Q: The target is 5-formyltetrahydrofolate cyclo-ligase from Gammaproteobacteria.

Target sequence: MIQTLSKSDIRKNFLDKRLQLSFAQRFALSKKIHNNLIKQSAYRKSKNIGIFMPIQNEPILFLDHRKINYVPVIKNEHLQYCYLRKLLAQKSFNILEPIKKEHVQVKKLNLLIVPFIAFNEDLHRVGYGKGYFDRLLSLIVHQHYRPKIWGIGYQFQIYQNSFQDKSDIRLDKIITDRKIYE

Starting minibinder sequence: DDDDDDLEVRLIYAMHFLRQLIKQLKGEDNKEERIAAVRKYGRSYMKDSLGISDEIFEKLIELVLKEQ

Backbone model:
Amino acid sequence: MIQTLSKSDIRKNFLDKRLQLSFAQRFALSKKIHNNLIKQSAYRKSKNIGIFMPIQNEPILFLDHRKINYVPVIKNEHLQYCYLRKLLAQKSFNILEPIKKEHVQVKKLNLLIVPFIAFNEDLHRVGYGKGYFDRLLSLIVHQHYRPKIWGIGYQFQIYQNSFQDKSDIRLDKIITDRKIYE
Amino acid sequence: DDDDDDLEVRLIYAMHFLRQLIKQLKGEDNKEERIAAVRKYGRSYMKDSLGISDEIFEKLIELVLKEQ
């Protein structure tokens, strides 16, 4: 029997691995992820995309300016998507003021691109353990009109065994620097 | 108009990228190599992914470094 780790142990081990990436390694792997992402017809057809702001060595996103990109925010323990509107843009970048955020109903997005700490071949992911994405996804995943939900990450984040509960949400696709799982 | 809004979003994302890049490099390399790496990877990313000119990129670097 292959040893099975708890989600907490998986989270610790794989986050440590991701944090060991040099920037050069992270950048090169992120380019490979991007090349695999843009090959997907559903990505090319998507106009309104939920993305993320990379932290802790998550993949770098290479954005397409022709698409409308929305970023997640936490409000009252719920994850929402919004796009940033210019409130004030001056010729210099000396003034960085709060920008009024306009939230969008998630069901109006074509695609959500989500990061993870680990994933498995059953298209489940381990996140940071706060449950924000899982709560959002549970509200939308069974609806007739909902975005596609794709995970992106590094191939080394794969975990060989199951870790998911019945209530955990299965992703539609996972794209790594090496493979596409669907 | 639409172009102005799009540029502002790209600039906010660019600042986040630079903050994360500088954070990732802060403990591993000497200062000179860190600054060179920031320019090497930041410049190509800004131009190729975000459409941000070299002039604007250098101003963003100055802003992020002042935050340190």
């Amino acid at each position: 029997m292959i040893q099975t780790l708890s989600k907490s142990d998986i989270r610790k081990n794989f986050l440590d691995k991701r944090l060991q990436l040099s920037f050069a390694q992270r950048f090169a792997l992120s380019k490979k992820i991007h090349n695999n992402l843009i090959k997907q017809s559903a990505y090319r057809k998507s106009k309104n995309i939920g993305i993320f702001m990379p932290i802790q060595n998550e993949p770098i996103l290479f954005l397409d300016h022709r698409k409308i990109n929305y970023v997640p925010v936490i409000k009252n323990e719920h994850l929402q998507y919004c796009y940033l509107r210019k409130l004030l843009a001056q010729k210099s970048f000396n003034i960085l003021e709060p920008i009024k955020k306009e939230h969008v109903q998630v069901k109006k997005l074509n695609l959500l691109i989500v990061p993870f700490i680990a994933f498995n071949e059953d298209l489940h992911r381990v996140g940071y353990g706060k449950g924000y994405f899982d709560r959002l996804l549970s509200l939308i995943v069974h609806q007739h009109y909902r975005p596609k939900i794709w995970g992106i990450g590094y191939q080394f984040q794969i975990y060989q065994n199951s870790f998911q509960d019945k209530s955990d949400i299965r992703l539609d696709k996972i794209i790594t620097d090496r493979k596409i799982y669907e | 108009d639409d172009d102005d809004d799009d540029l502002e979003v790209r600039l906010i994302y660019a600042m986040h990228f630079l903050r994360q890049l500088i954070k990732q490099l802060k403990g591993e390399d000497n200062k000179e190599e860190r600054i060179a790496a920031v320019r090497k990877y930041g410049r190509s990313y800004m131009k190729d992914s975000l459409g941000i000119s070299d002039e604007i990129f250098e101003k963003l670097i100055e802003l992020v470094l002042k935050e340190q």

A: Every structure and outcome here is predicted by computer rather than measured, with binding judged by a model's score for the interface.

Q: What happens when the binder takes Glu8Tyr and Gln24Trp?

A: Glu8 grazes target Arg85, Leu87 and Leu88. Gln24 lies against target Phe23 and hydrogen-bonds to Arg26, Asn57 and the Leu21 backbone. The design is expected to be a far weaker binder than the start, which remains the incumbent. It has no reliable placement, plausibly because tryptophan is too bulky for glutamine's site.

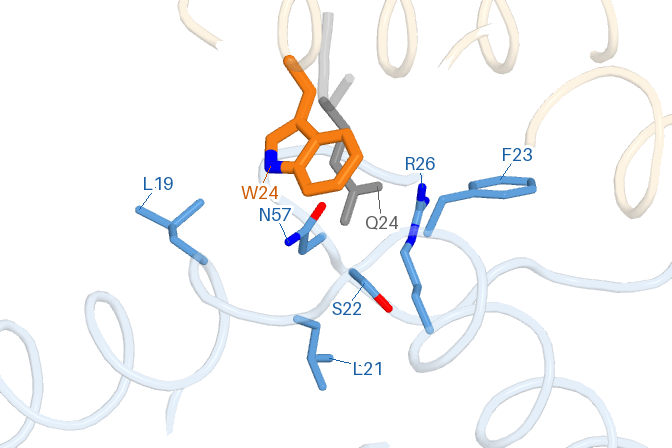
Binder Gln24Trp near target Leu21, Phe23, Arg26 and Asn57, with the old side chain gray, the new one orange and target residues blue. In every panel, a dashed line is a polar contact in that particular model; the discussion ignores those that don't recur across predictions.

Q: What about Glu8Gln with Leu63Lys?

A: Glu8 sits at the interface's edge, while binder Leu63, in helix 3, has no regular partner. The score is about level, so neither mutation is kept. Gln8 meets target Lys86 and Lys63 brushes target Phe93, peripheral contacts that seem to add little.

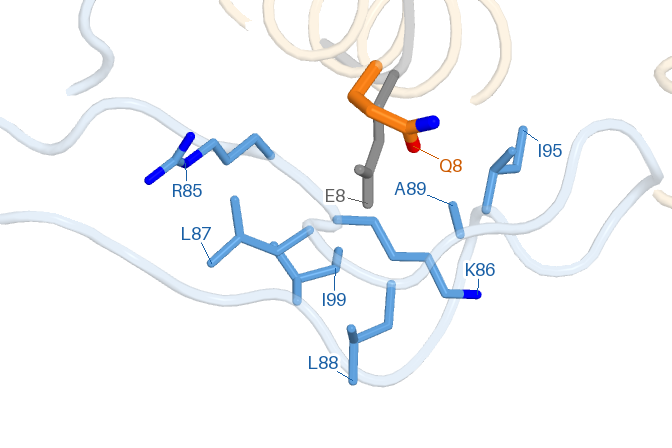
Binder Glu8Gln beside target Arg85, Lys86, Leu87 and Leu88.

Q: How do Asp5Asn, Gln20Glu and Leu25Tyr fare?

A: In helix 1, Asp5 skims target Arg85, Gln20 rests on target Ile55, and Leu25 just reaches target Phe23. The design is inferior by the score and is dropped. Glu20 adds a hydrogen bond to the target's Gln56 backbone, while Asn5 and Tyr25 touch only lightly. Binder Gln24 loses its bond to target Arg26, and binder Tyr41 leaves target Ala24, which may outweigh the gain.

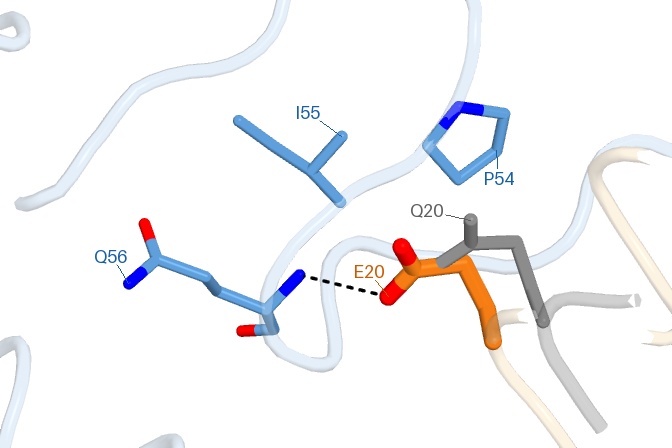
Binder Gln20Glu with target Pro54, Ile55 and Gln56.

Q: And Asp1Met with Gly51Arg?

A: Both are loop positions without lasting target contact. This design is expected to be a stronger binder and becomes the incumbent. Met1 stays free, but Arg51 reaches target His65. A long side chain replacing glycine probably extends the interface, though neither mutation is tested alone.

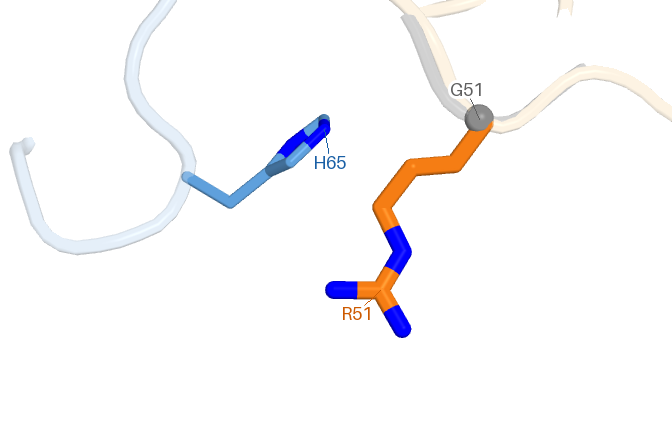
Binder Gly51Arg beside target His65.

Q: What comes of Asp5Trp, His16Leu and Leu21Ile?

A: In the incumbent, Asp5 forms a salt bridge with target Arg85. His16 lies against target Met53 and Pro54, hydrogen-bonding to the latter's backbone, and binder Leu21 contacts target Phe23. The score rates this design far inferior, so it is set aside. Trp5, Leu16 and Ile21 still meet target Arg85, Met53 and Phe23 respectively, but both polar links vanish. The binder shifts, and its Tyr13 loses target Ile51, Phe52 and Met53. Those links may help position helix 1.

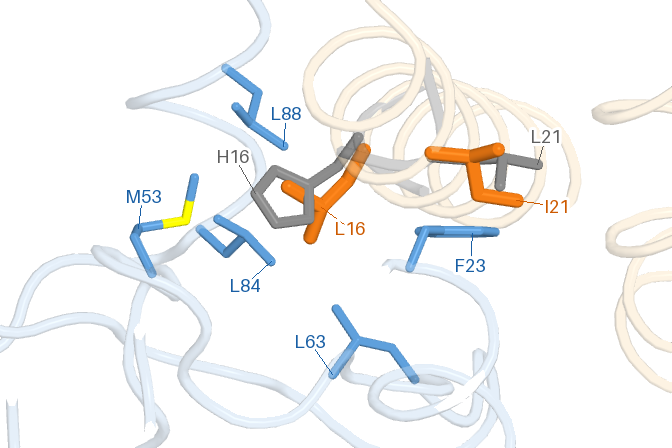
Binder His16Leu and Leu21Ile near target Phe23 and Met53, with the old binder laid onto the new pose.

Q: What do Ile12Gly and Tyr13Phe do?

A: Ile12 contacts target Leu84 and Leu87. Tyr13 nestles among target Ile51, Met53 and Leu63 and bonds to the Phe52 backbone. A much weaker binder is expected, and the incumbent stays. Gly12 hardly reaches target Leu88. Phe13 touches target Ile51, Met53 and Leu84, losing Leu63 and the hydrogen bond. Glycine removes hydrophobic surface and tends to loosen helices, so either mutation could be responsible.

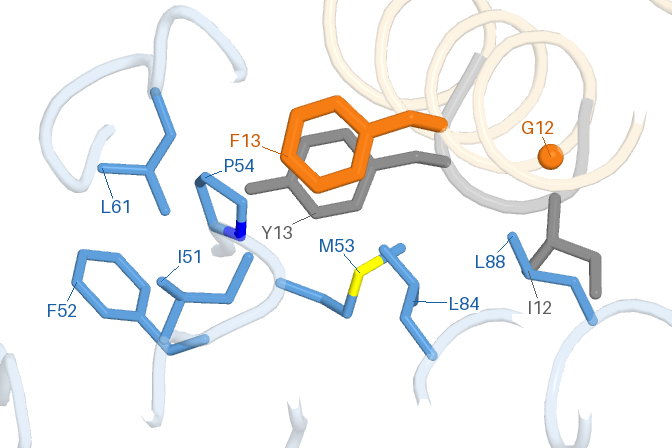
Binder Tyr13Phe and Ile12Gly among target Ile51, Phe52, Met53, Leu84 and Leu88.

Q: How about Ser44Met, Tyr45Gly and Arg51Leu?

A: In helix 2, Ser44 has no consistent contact, whereas Tyr45 covers target Phe27, Ile60 and Phe62 and bonds to the Leu61 backbone. Arg51 meets target His65. The design is far inferior by the score and is discarded. No dependable bound arrangement emerges. Stripping the tyrosine ring from that hydrophobic patch is the likeliest cause.

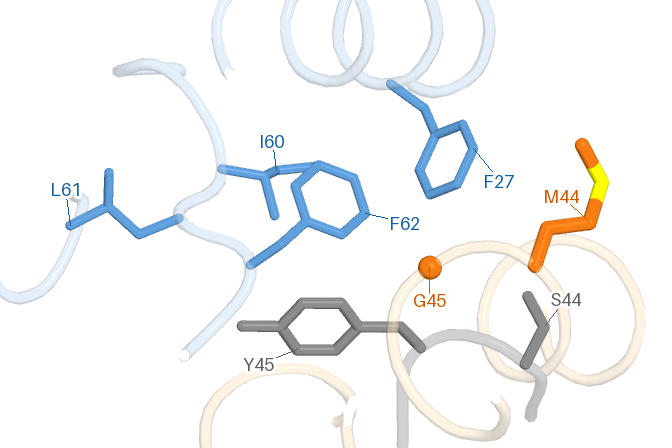
Binder Tyr45Gly and Ser44Met near target Phe27, Ile60, Leu61 and Phe62.

Q: And Tyr13Asp, Tyr45Val and Arg51Lys?

A: The tyrosines occupy the patches around target Met53 and Phe62, with Arg51 at target His65. This is expected to be a far weaker binder, leaving the incumbent in place. Its position on the target is uncertain. Aspartate presumably brings charge into nonpolar surroundings, while valine lacks tyrosine's reach and hydroxyl.

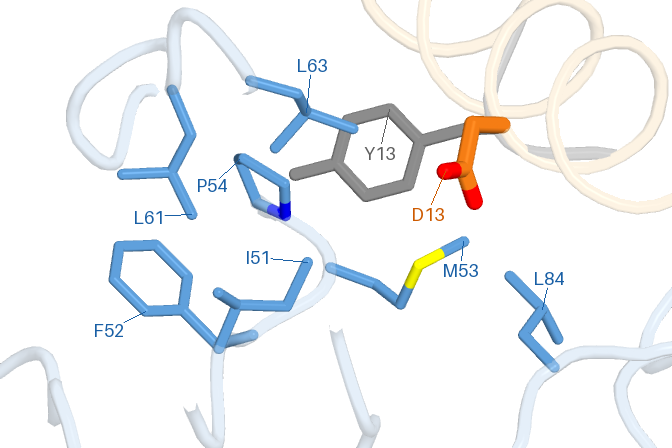
Binder Tyr13Asp near target Ile51, Met53 and Leu63, with the variant laid onto the earlier pose.

Q: What follows from Val9Ala and Tyr13Trp?

A: Val9 touches target Leu84, one helical turn from Tyr13 with its bond to target Phe52. The design is superior by the score, and both mutations carry forward. Ala9 meets target Arg85. Trp13 keeps target Ile51, Met53 and Leu63 and adds Pro54, Leu61 and Leu84. Broader hydrophobic coverage apparently outweighs losing the Phe52 bond and another from binder Ser49 to target Leu63. Alanine may make room for the larger ring.

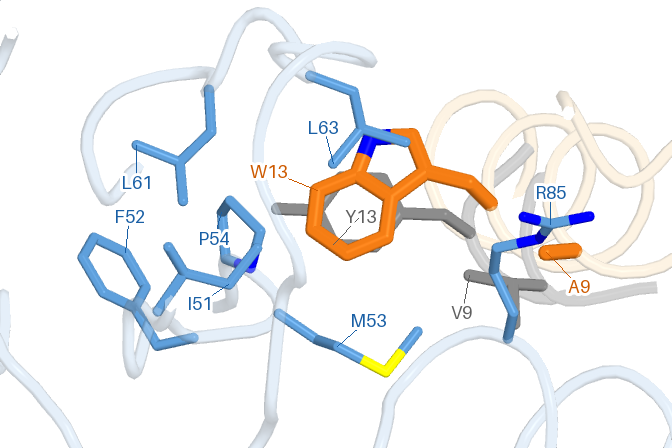
Binder Tyr13Trp and Val9Ala with target Ile51, Met53, Pro54, Leu61, Leu63 and Arg85.

Q: What about His16Tyr with Arg51Tyr?

A: His16 still sits at target Met53 and Pro54, and Arg51 now hydrogen-bonds to target His65. The pair is far inferior by the score and is not retained. Tyr16 reproduces histidine's contacts, while Tyr51 touches His65 without the bond. Helix 2 gains contacts, but binder Gln20 and Gln24 lose their packing against target Ile55 and Asn57. The larger ring at 16 might disturb that stretch, though the contacts explain so large a drop poorly.

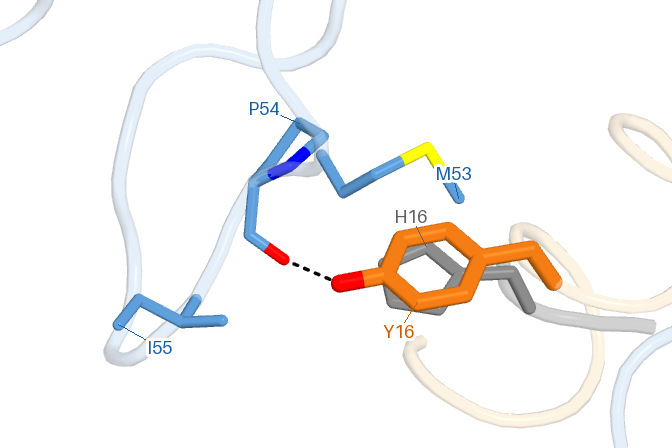
Binder His16Tyr beside target Met53, Pro54 and Ile55.

Q: How does Glu8Ala with Leu21Ile compare?

A: Glu8 brushes target Ala89, and binder Leu21 leans on target Phe23. The design is expected to be a weaker binder, so the incumbent holds. Ala8 has no stable contact, and Ile21 keeps Phe23. Binder Gln20 trades target Ile55 for a bond to Arg26, and binder Phe17 gains target Phe27. Isoleucine branches nearer the backbone and may fit this helix less well.

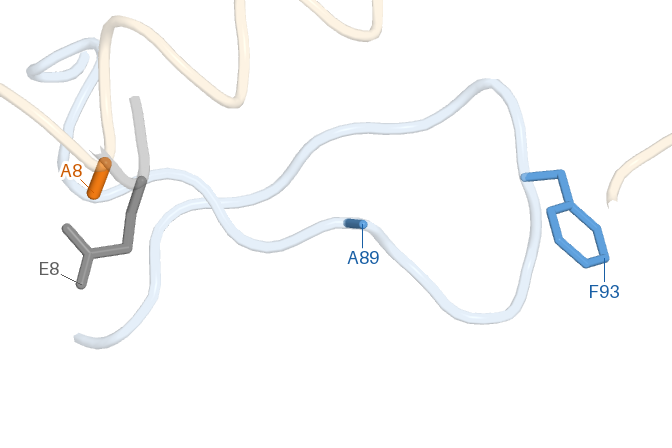
Binder Glu8Ala near target Ala89 and Phe93.

Q: And Asp5Ile with Tyr41Leu?

A: Asp5 only grazes target Arg85 here, while Tyr41, in helix 2, covers target Phe23 and Ala24. The score is essentially unchanged, and the incumbent stays. Ile5 reaches target Leu63 and His65, and Leu41 retains only Phe23. Both positions may be tolerant, or a gain may cancel a loss.

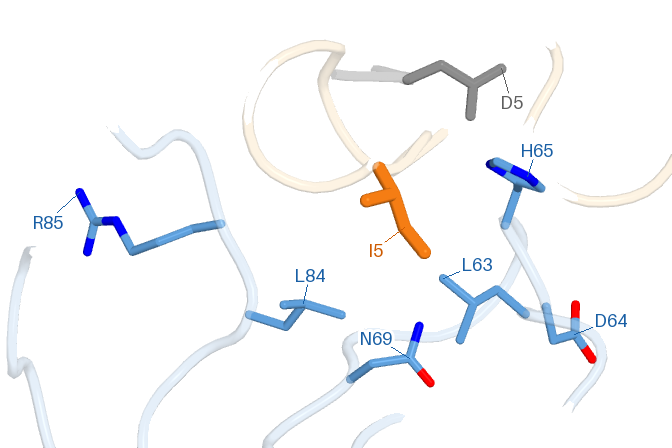
Binder Asp5Ile near target Leu63, His65 and Arg85.

Q: What happens with Arg10Glu and Gln24Leu?

A: Arg10, in helix 1, lies against target His65. Gln24 contacts target Phe23 and Asn57 and bonds to Arg26 and the Leu21 backbone. A far weaker binder is expected, and it is rejected. The model cannot place it with confidence. Reversing a charge and removing hydrogen bonds without replacement could each contribute.

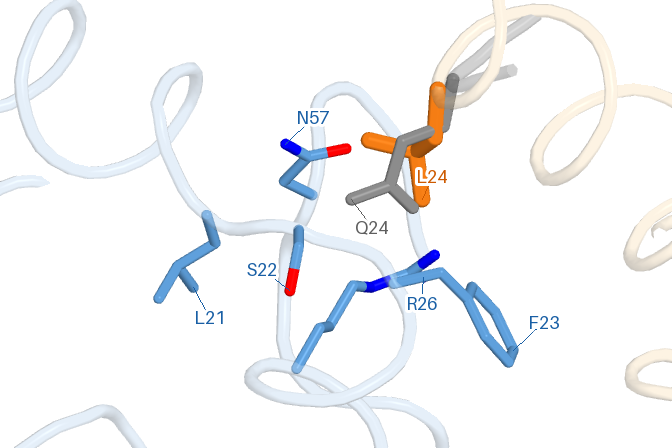
Binder Gln24Leu near target Leu21, Phe23, Arg26 and Asn57, with the variant laid onto the earlier pose.

Q: What of Ile12Met and Leu21Val?

A: Ile12 now rests on target Leu88 and Ala89, and binder Leu21 on target Phe23. By the score the design is far inferior, so neither mutation stays. Met12 keeps Leu88 and Val21 keeps Phe23, but the binder moves. Its Gln24 loses target Leu21, Phe23 and Arg26 while gaining a bond to Asn57. Altered side-chain shapes may seat helix 1 differently.

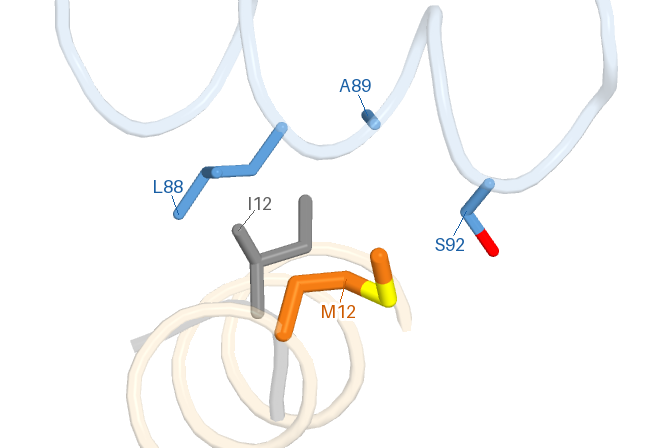
Binder Ile12Met beside target Leu88, Ala89 and Ser92.

Q: And Ile12Val with Phe17Trp?

A: Ile12 has those same partners, and Phe17, in helix 1, touches target Phe23 and Ile60. The design is expected to be a much weaker binder and is passed over. Val12 moves to target Lys86 and Leu87, while Trp17 keeps phenylalanine's partners. The contacts do not clearly explain the loss.

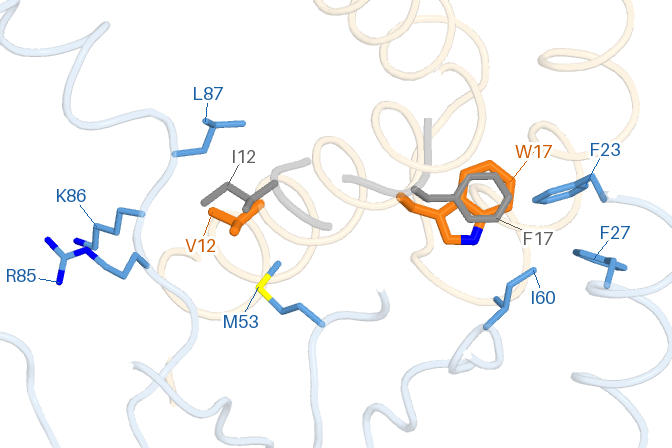
Binder Ile12Val and Phe17Trp with target Phe23, Ile60, Lys86 and Leu87.

Q: How do Gln24Val, Glu28Arg and Arg34Glu fare?

A: Gln24 holds its bonds to target Leu21 and Arg26. Neither Glu28, in a loop, nor Arg34, in helix 2, engages the target steadily. This design is superior by the score and becomes the incumbent. The binder repositions, setting Val24 against target Leu19, Gln56 and Asn57. Arg28 bonds to the target backbone at Leu19 and Leu21, while Glu34 meets target Ser22 and bonds to the Phe23 backbone. Binder Ala37 and Val38 also reach target Phe23, though binder Tyr45 leaves target Phe27. The new bonds plausibly replace glutamine's, but no single mutation can be credited.

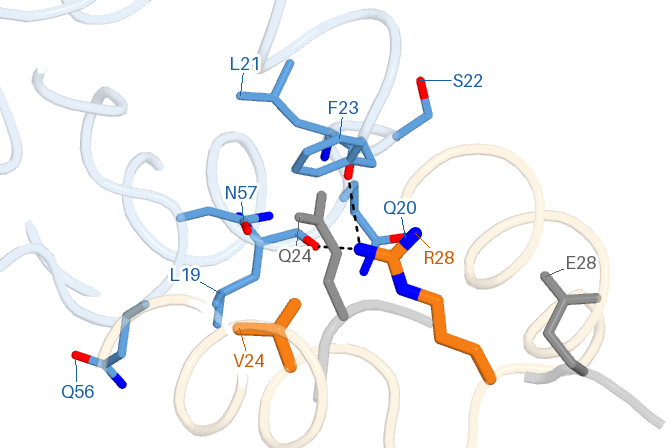
Binder Gln24Val and Glu28Arg near target Leu19, Leu21, Gln56 and Asn57.

Q: Which design is best overall?

A: The one combining Asp1Met, Val9Ala, Tyr13Trp, Gln24Val, Glu28Arg, Arg34Glu and Gly51Arg. It is expected to be a far stronger binder than the start, and its interface is confidently predicted.

Its sequence: MDDDDDLEARLIWAMHFLRQLIKVLKGRDNKEEEIAAVRKYGRSYMKDSLRISDEIFEKLIELVLKEQ

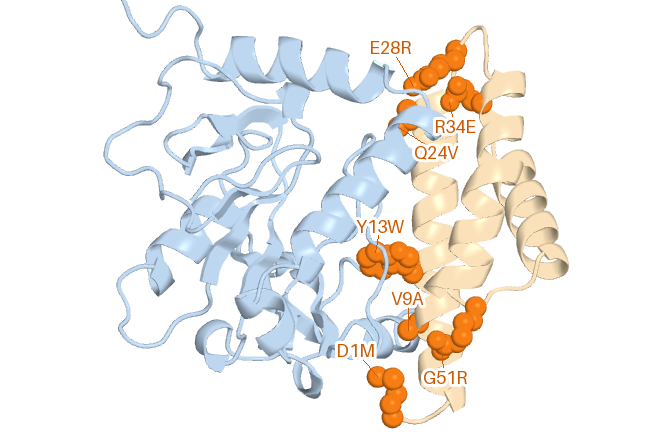
The final complex, with the target pale blue, the binder pale orange and side chains that differ from the start as orange spheres.

Q: What does this target want from a binder?

A: The predictions favor a hydrophobic face on two helices, supported by hydrogen bonds to the target's backbone. Binder position 13 suits a large aromatic against target Ile51, Met53 and Leu63, with tryptophan doing best alongside Ala9. Binder His16 and Tyr45 combine ring contacts with bonds to target Pro54 and Leu61 respectively. Binder Ile12 covers target Leu87 and Leu88, while binder Phe17 and Leu21 meet target Phe23. At the edges, the predictions favor long polar side chains: Arg28 and Glu34 in company with Val24, and perhaps Arg51, although its contact with target His65 is absent from the final interface.

They disfavor shrinking the aromatics at 13 and 45, putting charge at 13, and removing Gln24's hydrogen bonds without substitutes. Every design altering binder position 12, 16, 17 or 21 is inferior by the score, even with conservative replacements. Those mutations all come with others, so the case against each one remains an inference.